Minibinder design against a DUF3846 domain protein

A tryptophan next to the C-terminus is the landmark of this site on a DUF3846 domain-containing protein from Cytophagales. It ends a largely hydrophobic strand, which makes up the site together with a patch of acidic residues and leucines. All structures and binding outcomes described here are computed, and none has been measured.

Target sequence: MSKLIKAISIDPTKRTIEEVEIEANHLSALYKHIGCRTIDFVCRMPNGDALIVDDEALLTDPQPPAFKFAYFLHCIHGIALVVGSNSNGRTIEPKLTLQQVRNLTKFLGEIRTEPFMNVVSWE

Starting binder, 91 residues: GRRRIRLLIEVNARSRRRRLVFRQTIEVGGVRIRIVAEVPTFAPRPGPVEVAILAPGVTVERETVEVIDEKRVGDRVRIDLVRTELELLIN

Predicted structure:
């Protein structure tokens, strides 16, 4: 059994941001908490923190509710975990505090994110 | 005289459909250009990404297609982000 760490859970359905204790280096614990079958690490920050998200959230119907996390261009759908990392690549407690994560997060409700094509042209 | 136009086309896919087709018309320098992109978004053996330019008097001189982000999901490949750079000559 891997060690519990204190991470920060962002739940856009409940609109909550809370500390949780989780076996963050154990995939099944992440799957269970987020409610997914595949995860991704996104929003990598200079302090080593990142968000663990449902890699397939956009593929569900309906898509789960979303939130915007500051410093990142795209919104995130579904439950996310804020975690840190050490120089060995292991997941550790985040450097961001609960209040910092609350300040960085804006809940967006039940929006849809669709595939699209963007074209930029110049002469 | 002759004019050159550059296009940067980015497709944000991420779909469990085997293929998506994107269509867009732009106007550059008074020339109407129809763009059709076909992306094999979620397939066991994805075919190539195809980008077609449909405009009278326009020649595609260079085309670079790059899959920027993809993920293996079981026996399939999900293509999430494609970038195509084109250099067009308007005759």
């Amino acid at each position: 059994m891997s060690k519990l760490i204190k991470a920060i859970s962002i739940d856009p359905t409940k609109r909550t941001i809370e500390e949780v204790e989780i076996e963050a280096n154990h995939l099944s614990a992440l799957y269970k908490h987020i409610g997914c079958r595949t995860i991704d690490f996104v929003c990598r920050m200079p302090n080593g923190d990142a968000l663990i998200v449902d890699d397939e959230a956009l593929l569900t119907d309906p898509q789960p509710p979303a939130f915007k996390f500051a410093y990142f261009l795209h919104c995130i759908h579904g439950i996310a975990l804020v975690v840190g990392s050490n120089s060995n690549g292991r997941t550790i407690e985040p450097k961001l505090t609960l209040q910092q994560v609350r300040n960085l997060t804006k809940f967006l409700g039940e929006i849809r994110t669709e595939p699209f094509m963007n074209v930029v042209s110049w002469e | 005289g002759r004019r050159r136009i550059r296009l940067l086309i980015e497709v944000n896919a991420r779909s469990r459909r085997r293929r998506l087709v994107f269509r867009q018309t732009i106007e550059v320098g008074g020339v109407r250009i129809r763009i059709v992109a076909e992306v094999p978004t979620f397939a066991p053996r994805p075919g190539p990404v195809e980008v077609a330019i449909l405009a009278p008097g326009v020649t595609v001189e260079r085309e670079t297609v790059e899959v920027i982000d993809e993920k293996r999901v079981g026996d399939r490949v999900r293509i999430d982000l494609v970038r195509t750079e084109l250099e067009l000559l308007i005759n």

The binder's first strand pairs with that target strand: binder R6, L8, E10 and N12 make backbone hydrogen bonds to target W122, V120, N118 and F116, respectively. Binder I9, V11, F22, I26 and I35 cover the stretch bearing target M117 and V119. At the acidic patch, binder R16, K71 and R78 form salt bridges with target D55, E56 or both. Every swap is made in the binder and judged against the parent sequence, the best design at that point.

R23E, in the second strand, ranks about level with the parent sequence and is not kept. Arginine and glutamate both only graze target M117, so the charge at this peripheral position seems to matter little. Binder K71 also loses its close fit against target D55, at no evident cost.

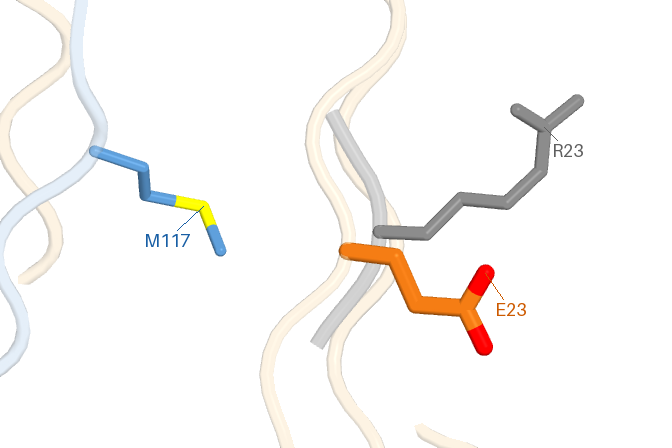
R23E beside target M117, with the old side chain in gray, the new one in orange and target residues in blue. Throughout, dashed lines are the polar contacts of just the one model drawn; the text follows the consensus of the predictions, so the two can differ.

The variant with R6Y, A13W, R14M and R23I ranks worse. In the parent sequence, binder R6 lies against target W122, while the other three positions only skim the target. The variant cannot be placed reliably, so the loss of three arginines cannot be separated from the bulk added to the loop at position 13.

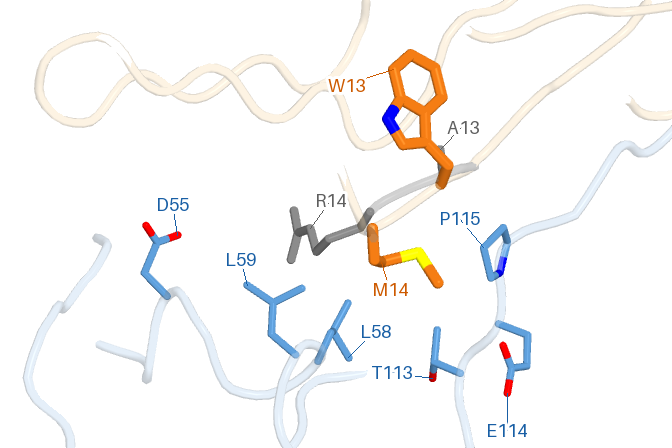
R14M and A13W near target D55, L58, L59 and P115.

Together, R6K, A13L, S15T and F22W are disfavored by the calculation. Binder F22 normally rests across target P115, F116 and M117, and R6 against target W122, whereas loop residues A13 and S15 make only glancing contact. The larger indole may fit poorly at position 22, but no dependable model of the complex is available to confirm it.

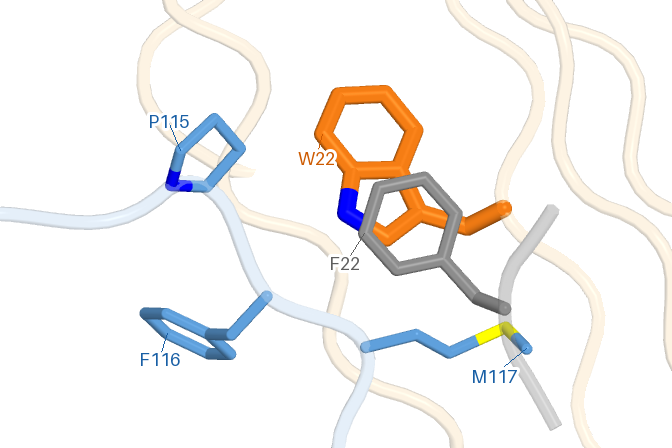
F22W with target P115, F116 and M117.

E10L leaves the prediction essentially unchanged, and the parent sequence stays. Leucine keeps the first strand's backbone hydrogen bond to target N118, as expected for a contact that does not use the side chain. Small shifts elsewhere, including binder I5 meeting target E123, bring no net benefit.

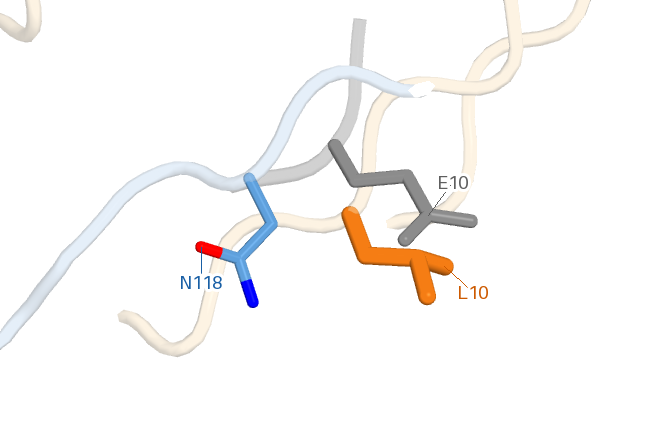
E10L opposite target N118.

A variant combining R6L and L8F is predicted to bind more weakly. Both original first-strand residues touch target W122 while their backbones hold the strand pairing. The new binding geometry is uncertain, but added hydrophobicity around this tryptophan is evidently not enough to help.

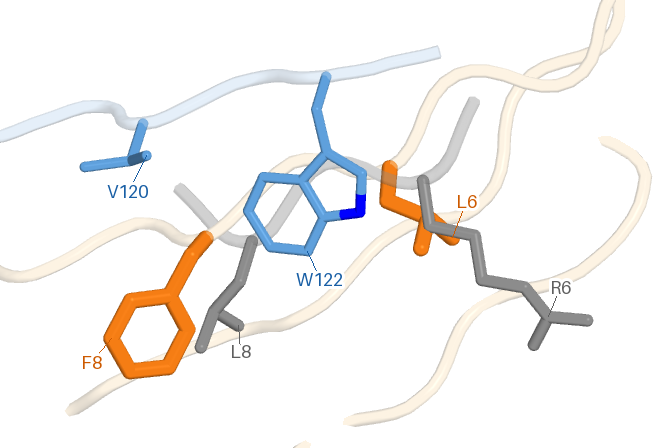
L8F and R6L with target V120 and W122.

R4M with F22Y comes out behind in the prediction. Binder R4 only brushes target W122 and E123, while F22 sits on target P115, F116 and M117. A hydroxyl could be awkward on that nonpolar surface, or the positive charge near the target's acidic end could be missed. With the variant's position unresolved, both readings remain open.

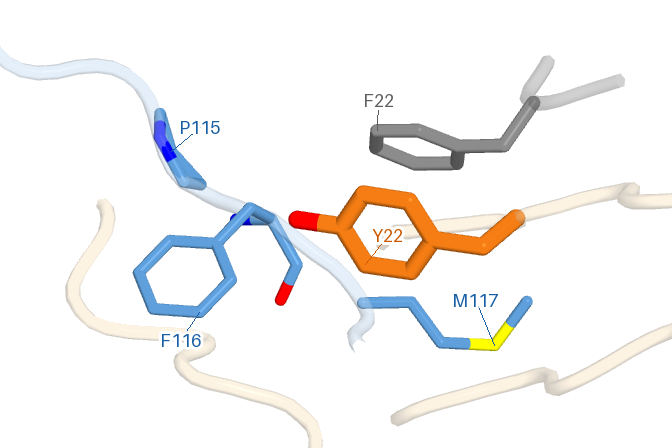
F22Y with target P115, F116 and M117.

K71H, alone in the fifth strand, ranks worse. The lysine lies against target D55 and forms a salt bridge with it, and with histidine the complex is no longer modelled with confidence. Histidine is shorter and mostly neutral, which suggests that the acidic patch needs a positive charge with some reach.

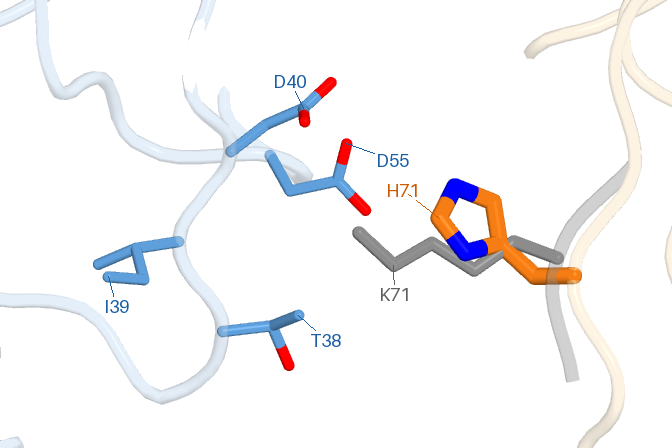
K71H laid onto the parent's pose, near target T38, I39, D40 and D55.

The calculation strongly disfavors the combination of I9P, E10N, V11M and I35T. In the parent sequence, binder I9 and I35 cover target M117 and V119, and binder V11 also meets that methionine. No trustworthy arrangement emerges for the variant. Proline probably distorts the pairing strand and threonine gives up nonpolar surface, though neither is tested alone.

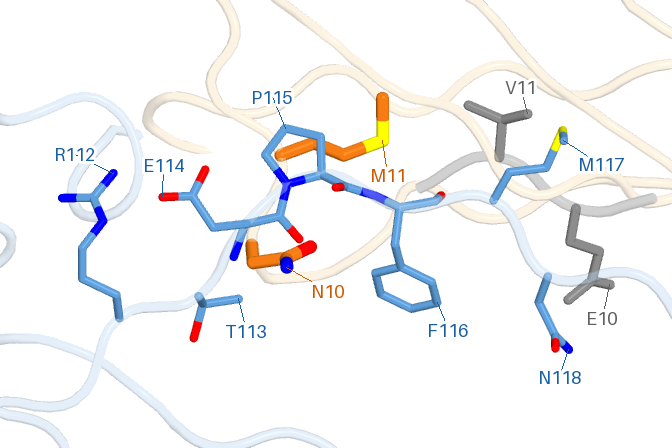
E10N and V11M laid onto the parent's pose, along target R112 through N118.

L7M, L8F, N12V and K71L together rank far worse. The three original first-strand residues contact target S121, W122 and F116, respectively, and binder K71 pairs with target D55. The variant has no reliable placement. Losing the lysine's charge is a plausible contributor, given K71H, but the strand swaps may add to the damage.

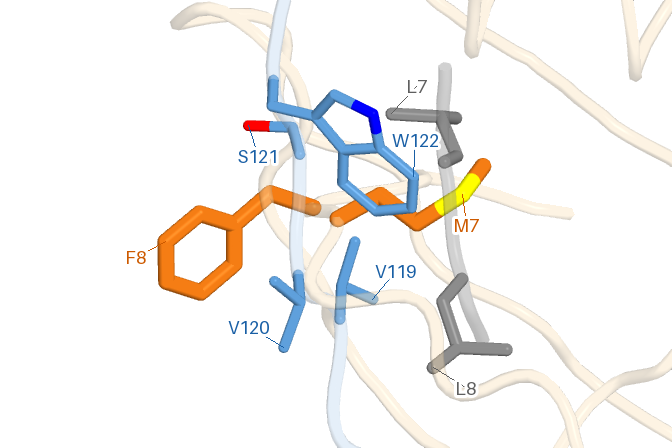
L8F and L7M laid onto the parent's pose, along target V119 through W122.

With N12S, R16P, F22W and R78E, the binder is predicted to bind more weakly. The swaps remove both arginines that bridge to target E56 and alter two side chains that touch target F116. A glutamate at binder position 78 would be expected to repel the acidic patch, although the modelled complex is too uncertain to show this.

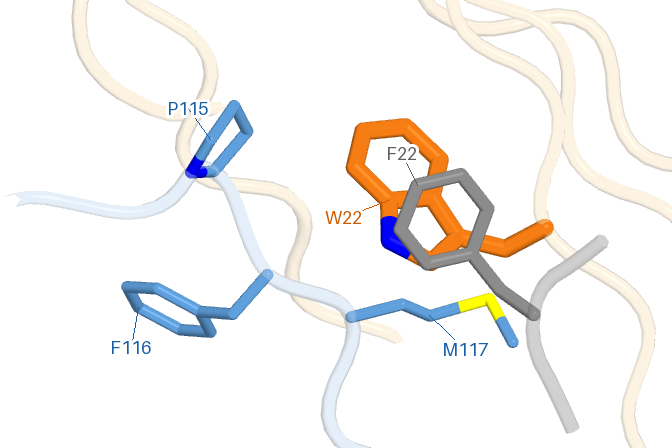
F22W alongside target P115, F116 and M117.

L7P with L20F falls far behind in the prediction. Binder L7 rests on target S121 between two residues that hydrogen-bond across the strands, and binder L20 rests on target P115. The new contacts cannot be read reliably. Proline lacks an amide hydrogen and suits a strand poorly, making it the likelier cause, as in the variant containing I9P.

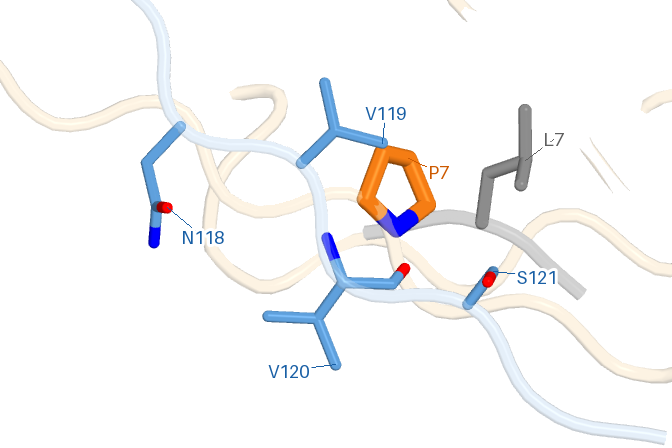
L7P laid onto the parent's pose, along target N118 through S121.

G29N is neither favored nor disfavored, and is not carried forward. The loop glycine hardly reaches target E123, whereas asparagine hydrogen-bonds to it. A bond to the last residue of a chain, probably mobile and well solvated, may be worth little, and binder K71 meanwhile fits less closely against target D55.

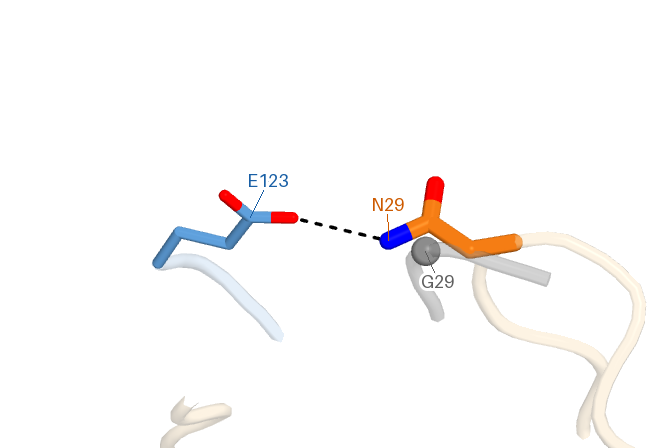
G29N beside target E123.

D69K, in the fifth strand, is predicted to bind more tightly and joins the parent sequence. The aspartate has no consistent target contact, while the lysine forms salt bridges with target D40 and D55. Reversing the charge likely turns an unfavorable neighbor of the acidic patch into a partner. Binder R16 also rearranges, giving up its bridge to target E56, leaving the like charge of target R37 and hydrogen-bonding to the backbone of target L59.

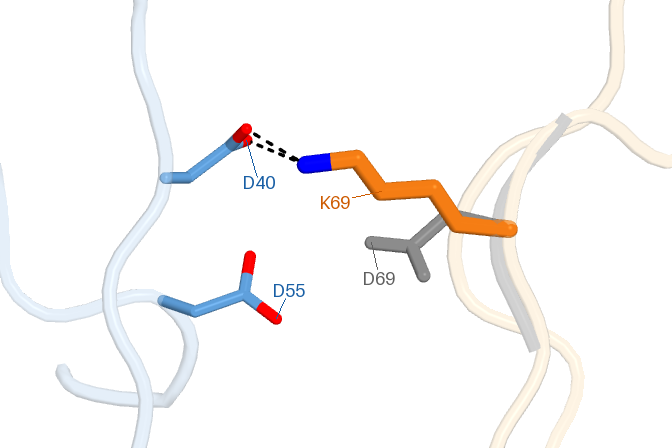
D69K near target D40 and D55, with the old binder laid onto the new pose.

N12H with E38V comes out ahead, and both swaps are kept. Histidine preserves the asparagine's backbone bond and side-chain contact with target F116, and position 38, in the third strand, has no lasting contact either way. Elsewhere, binder K69 trades its bridge to target D55 for a hydrogen bond to the backbone of target F41. Binder K71 and R78 settle on target D55, the arginine leaving target E56. The contacts at the swapped positions do not explain the gain, and neither swap can be credited alone.

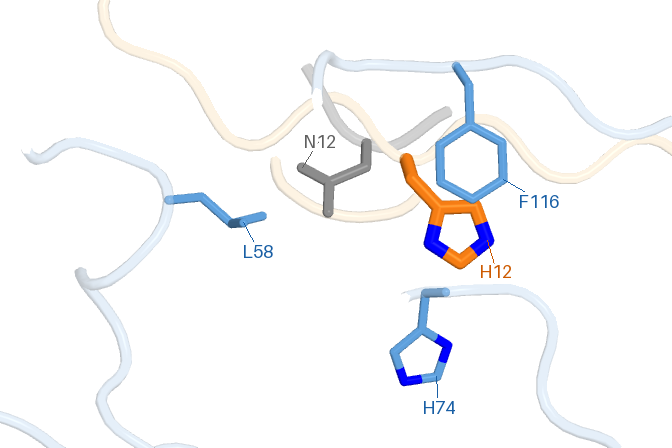
N12H among target L58, H74 and F116.

R6K, E10G, R14P and I35F give a variant that ranks far worse. In the current parent sequence, binder R14 bridges to target D40 and D55 and hydrogen-bonds to the latter's backbone; proline retains only the contact with target L58. Binder F35 still reaches target V119 but loses M117. Binder K6 and G10 keep their backbone bonds, so the losses at positions 14 and 35 are the clearest suspects, though glycine may also loosen the strand.

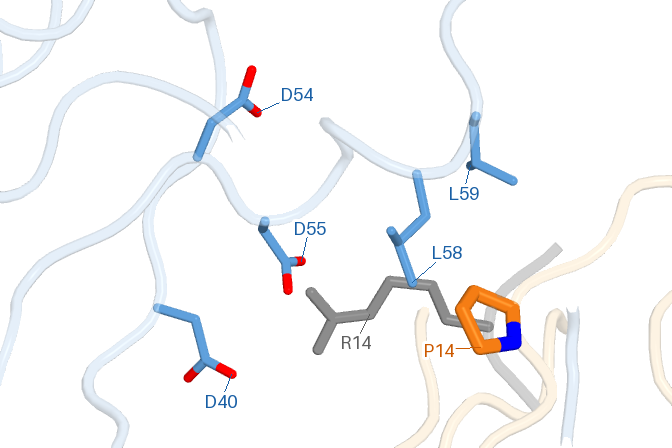
R14P near target D40, D55, L58 and L59.

Much weaker binding is predicted for I9L, E10W, R17Y and K71L together. Binder L9 keeps target V119 but loses M117, binder Y17 lacks the arginine's salt bridge to target E114, and binder L71 merely skirts target D55 where lysine paired with it. The backbone bond at position 10 survives. Losses of both charge pairing and methionine coverage may contribute.

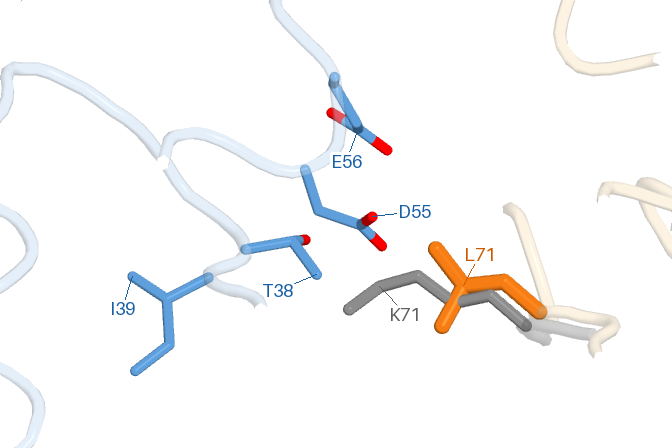
K71L near target T38, I39, D55 and E56.

The set V11I, V21T, I26V and F42Y is favored by the calculation and passes into the parent sequence. Binder I11 stays on target M117 with a larger side chain, and binder V26 stays on target V119 with a smaller one. Position 21 remains out of steady contact, and binder Y42 just reaches target L59. Binder V28 now lies against target S121 and W122, and binder R3 bridges to target E123, while binder R78 leaves target L59. A better fit along the strand is plausible, but no single swap is isolated.

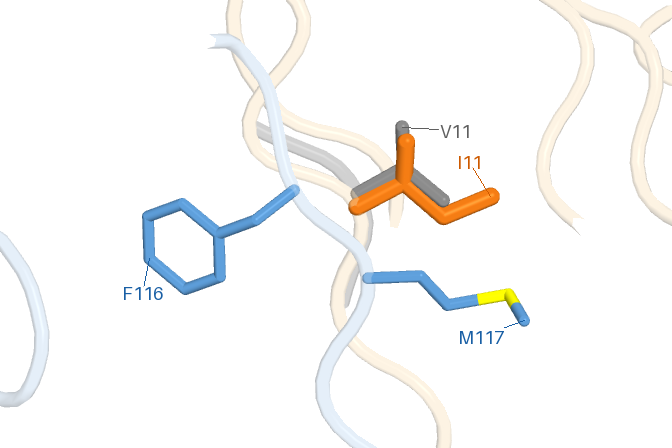
V11I with target F116 and M117.

The variant carrying R6M, L8D, H12M and S15W comes out far behind. In the parent sequence, binder R6 and L8 touch target W122, binder H12 sits against target H74 and F116, and binder S15 meets target P115. No credible binding geometry is found for the variant. Aspartate, charged and a poor strand former, looks especially ill suited beside the tryptophan, though any of the four swaps could contribute.

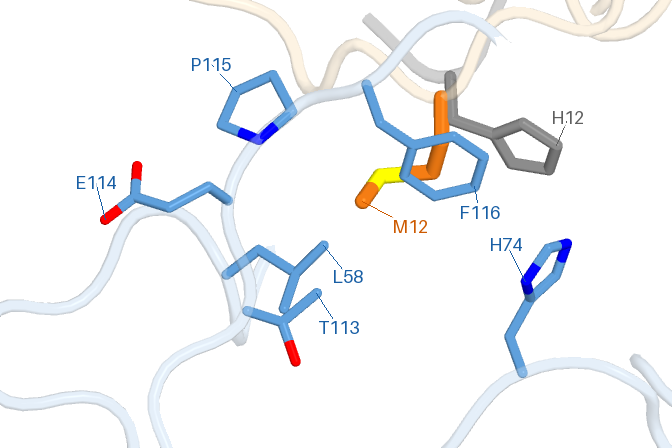
H12M near target L58, H74, P115 and F116.

The best design overall carries V11I, N12H, V21T, I26V, E38V, F42Y and D69K. It ranks far better than the starting binder, and its interface is predicted with confidence.

Final binder: GRRRIRLLIEIHARSRRRRLTFRQTVEVGGVRIRIVAVVPTYAPRPGPVEVAILAPGVTVERETVEVIKEKRVGDRVRIDLVRTELELLIN

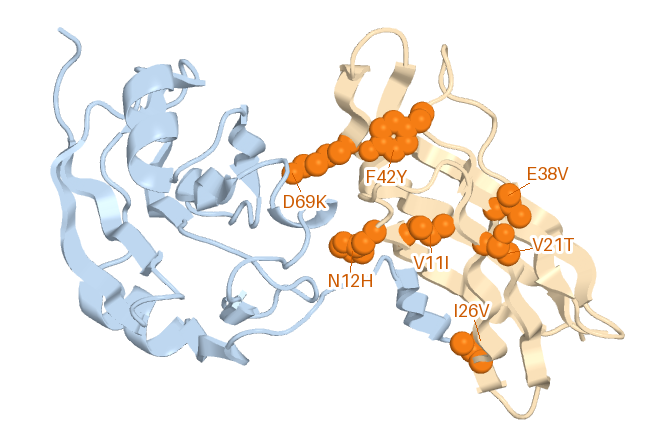
The final complex, with the target in pale blue, the binder in pale orange and side chains that differ from the start as orange spheres.

The predictions favor a binder with an unbroken strand whose backbone, at positions 6, 8, 10 and 12, pairs with target W122, V120, N118 and F116. Binder R6 and L8 suit the tryptophan, H12 fits against target H74 and F116, and position 10 accepts glutamate or leucine. Target M117 and V119 call for branched aliphatic side chains at binder positions 9, 11, 26 and 35, with phenylalanine at 22 extending the cover to target P115.

At the acidic patch around target D40 and D55, the calculation favors long, positively charged side chains. The lysines at binder positions 69 and 71 have the firmest support, each from a single swap, and arginines at 14 and 78 join them in the modelled interface. Acidic residues facing this patch, and removal of its positive partners, are best avoided. So are prolines in the pairing strand, larger rings at position 22 and swaps that uncover target M117, although those cautions rest on variants with several changes at once.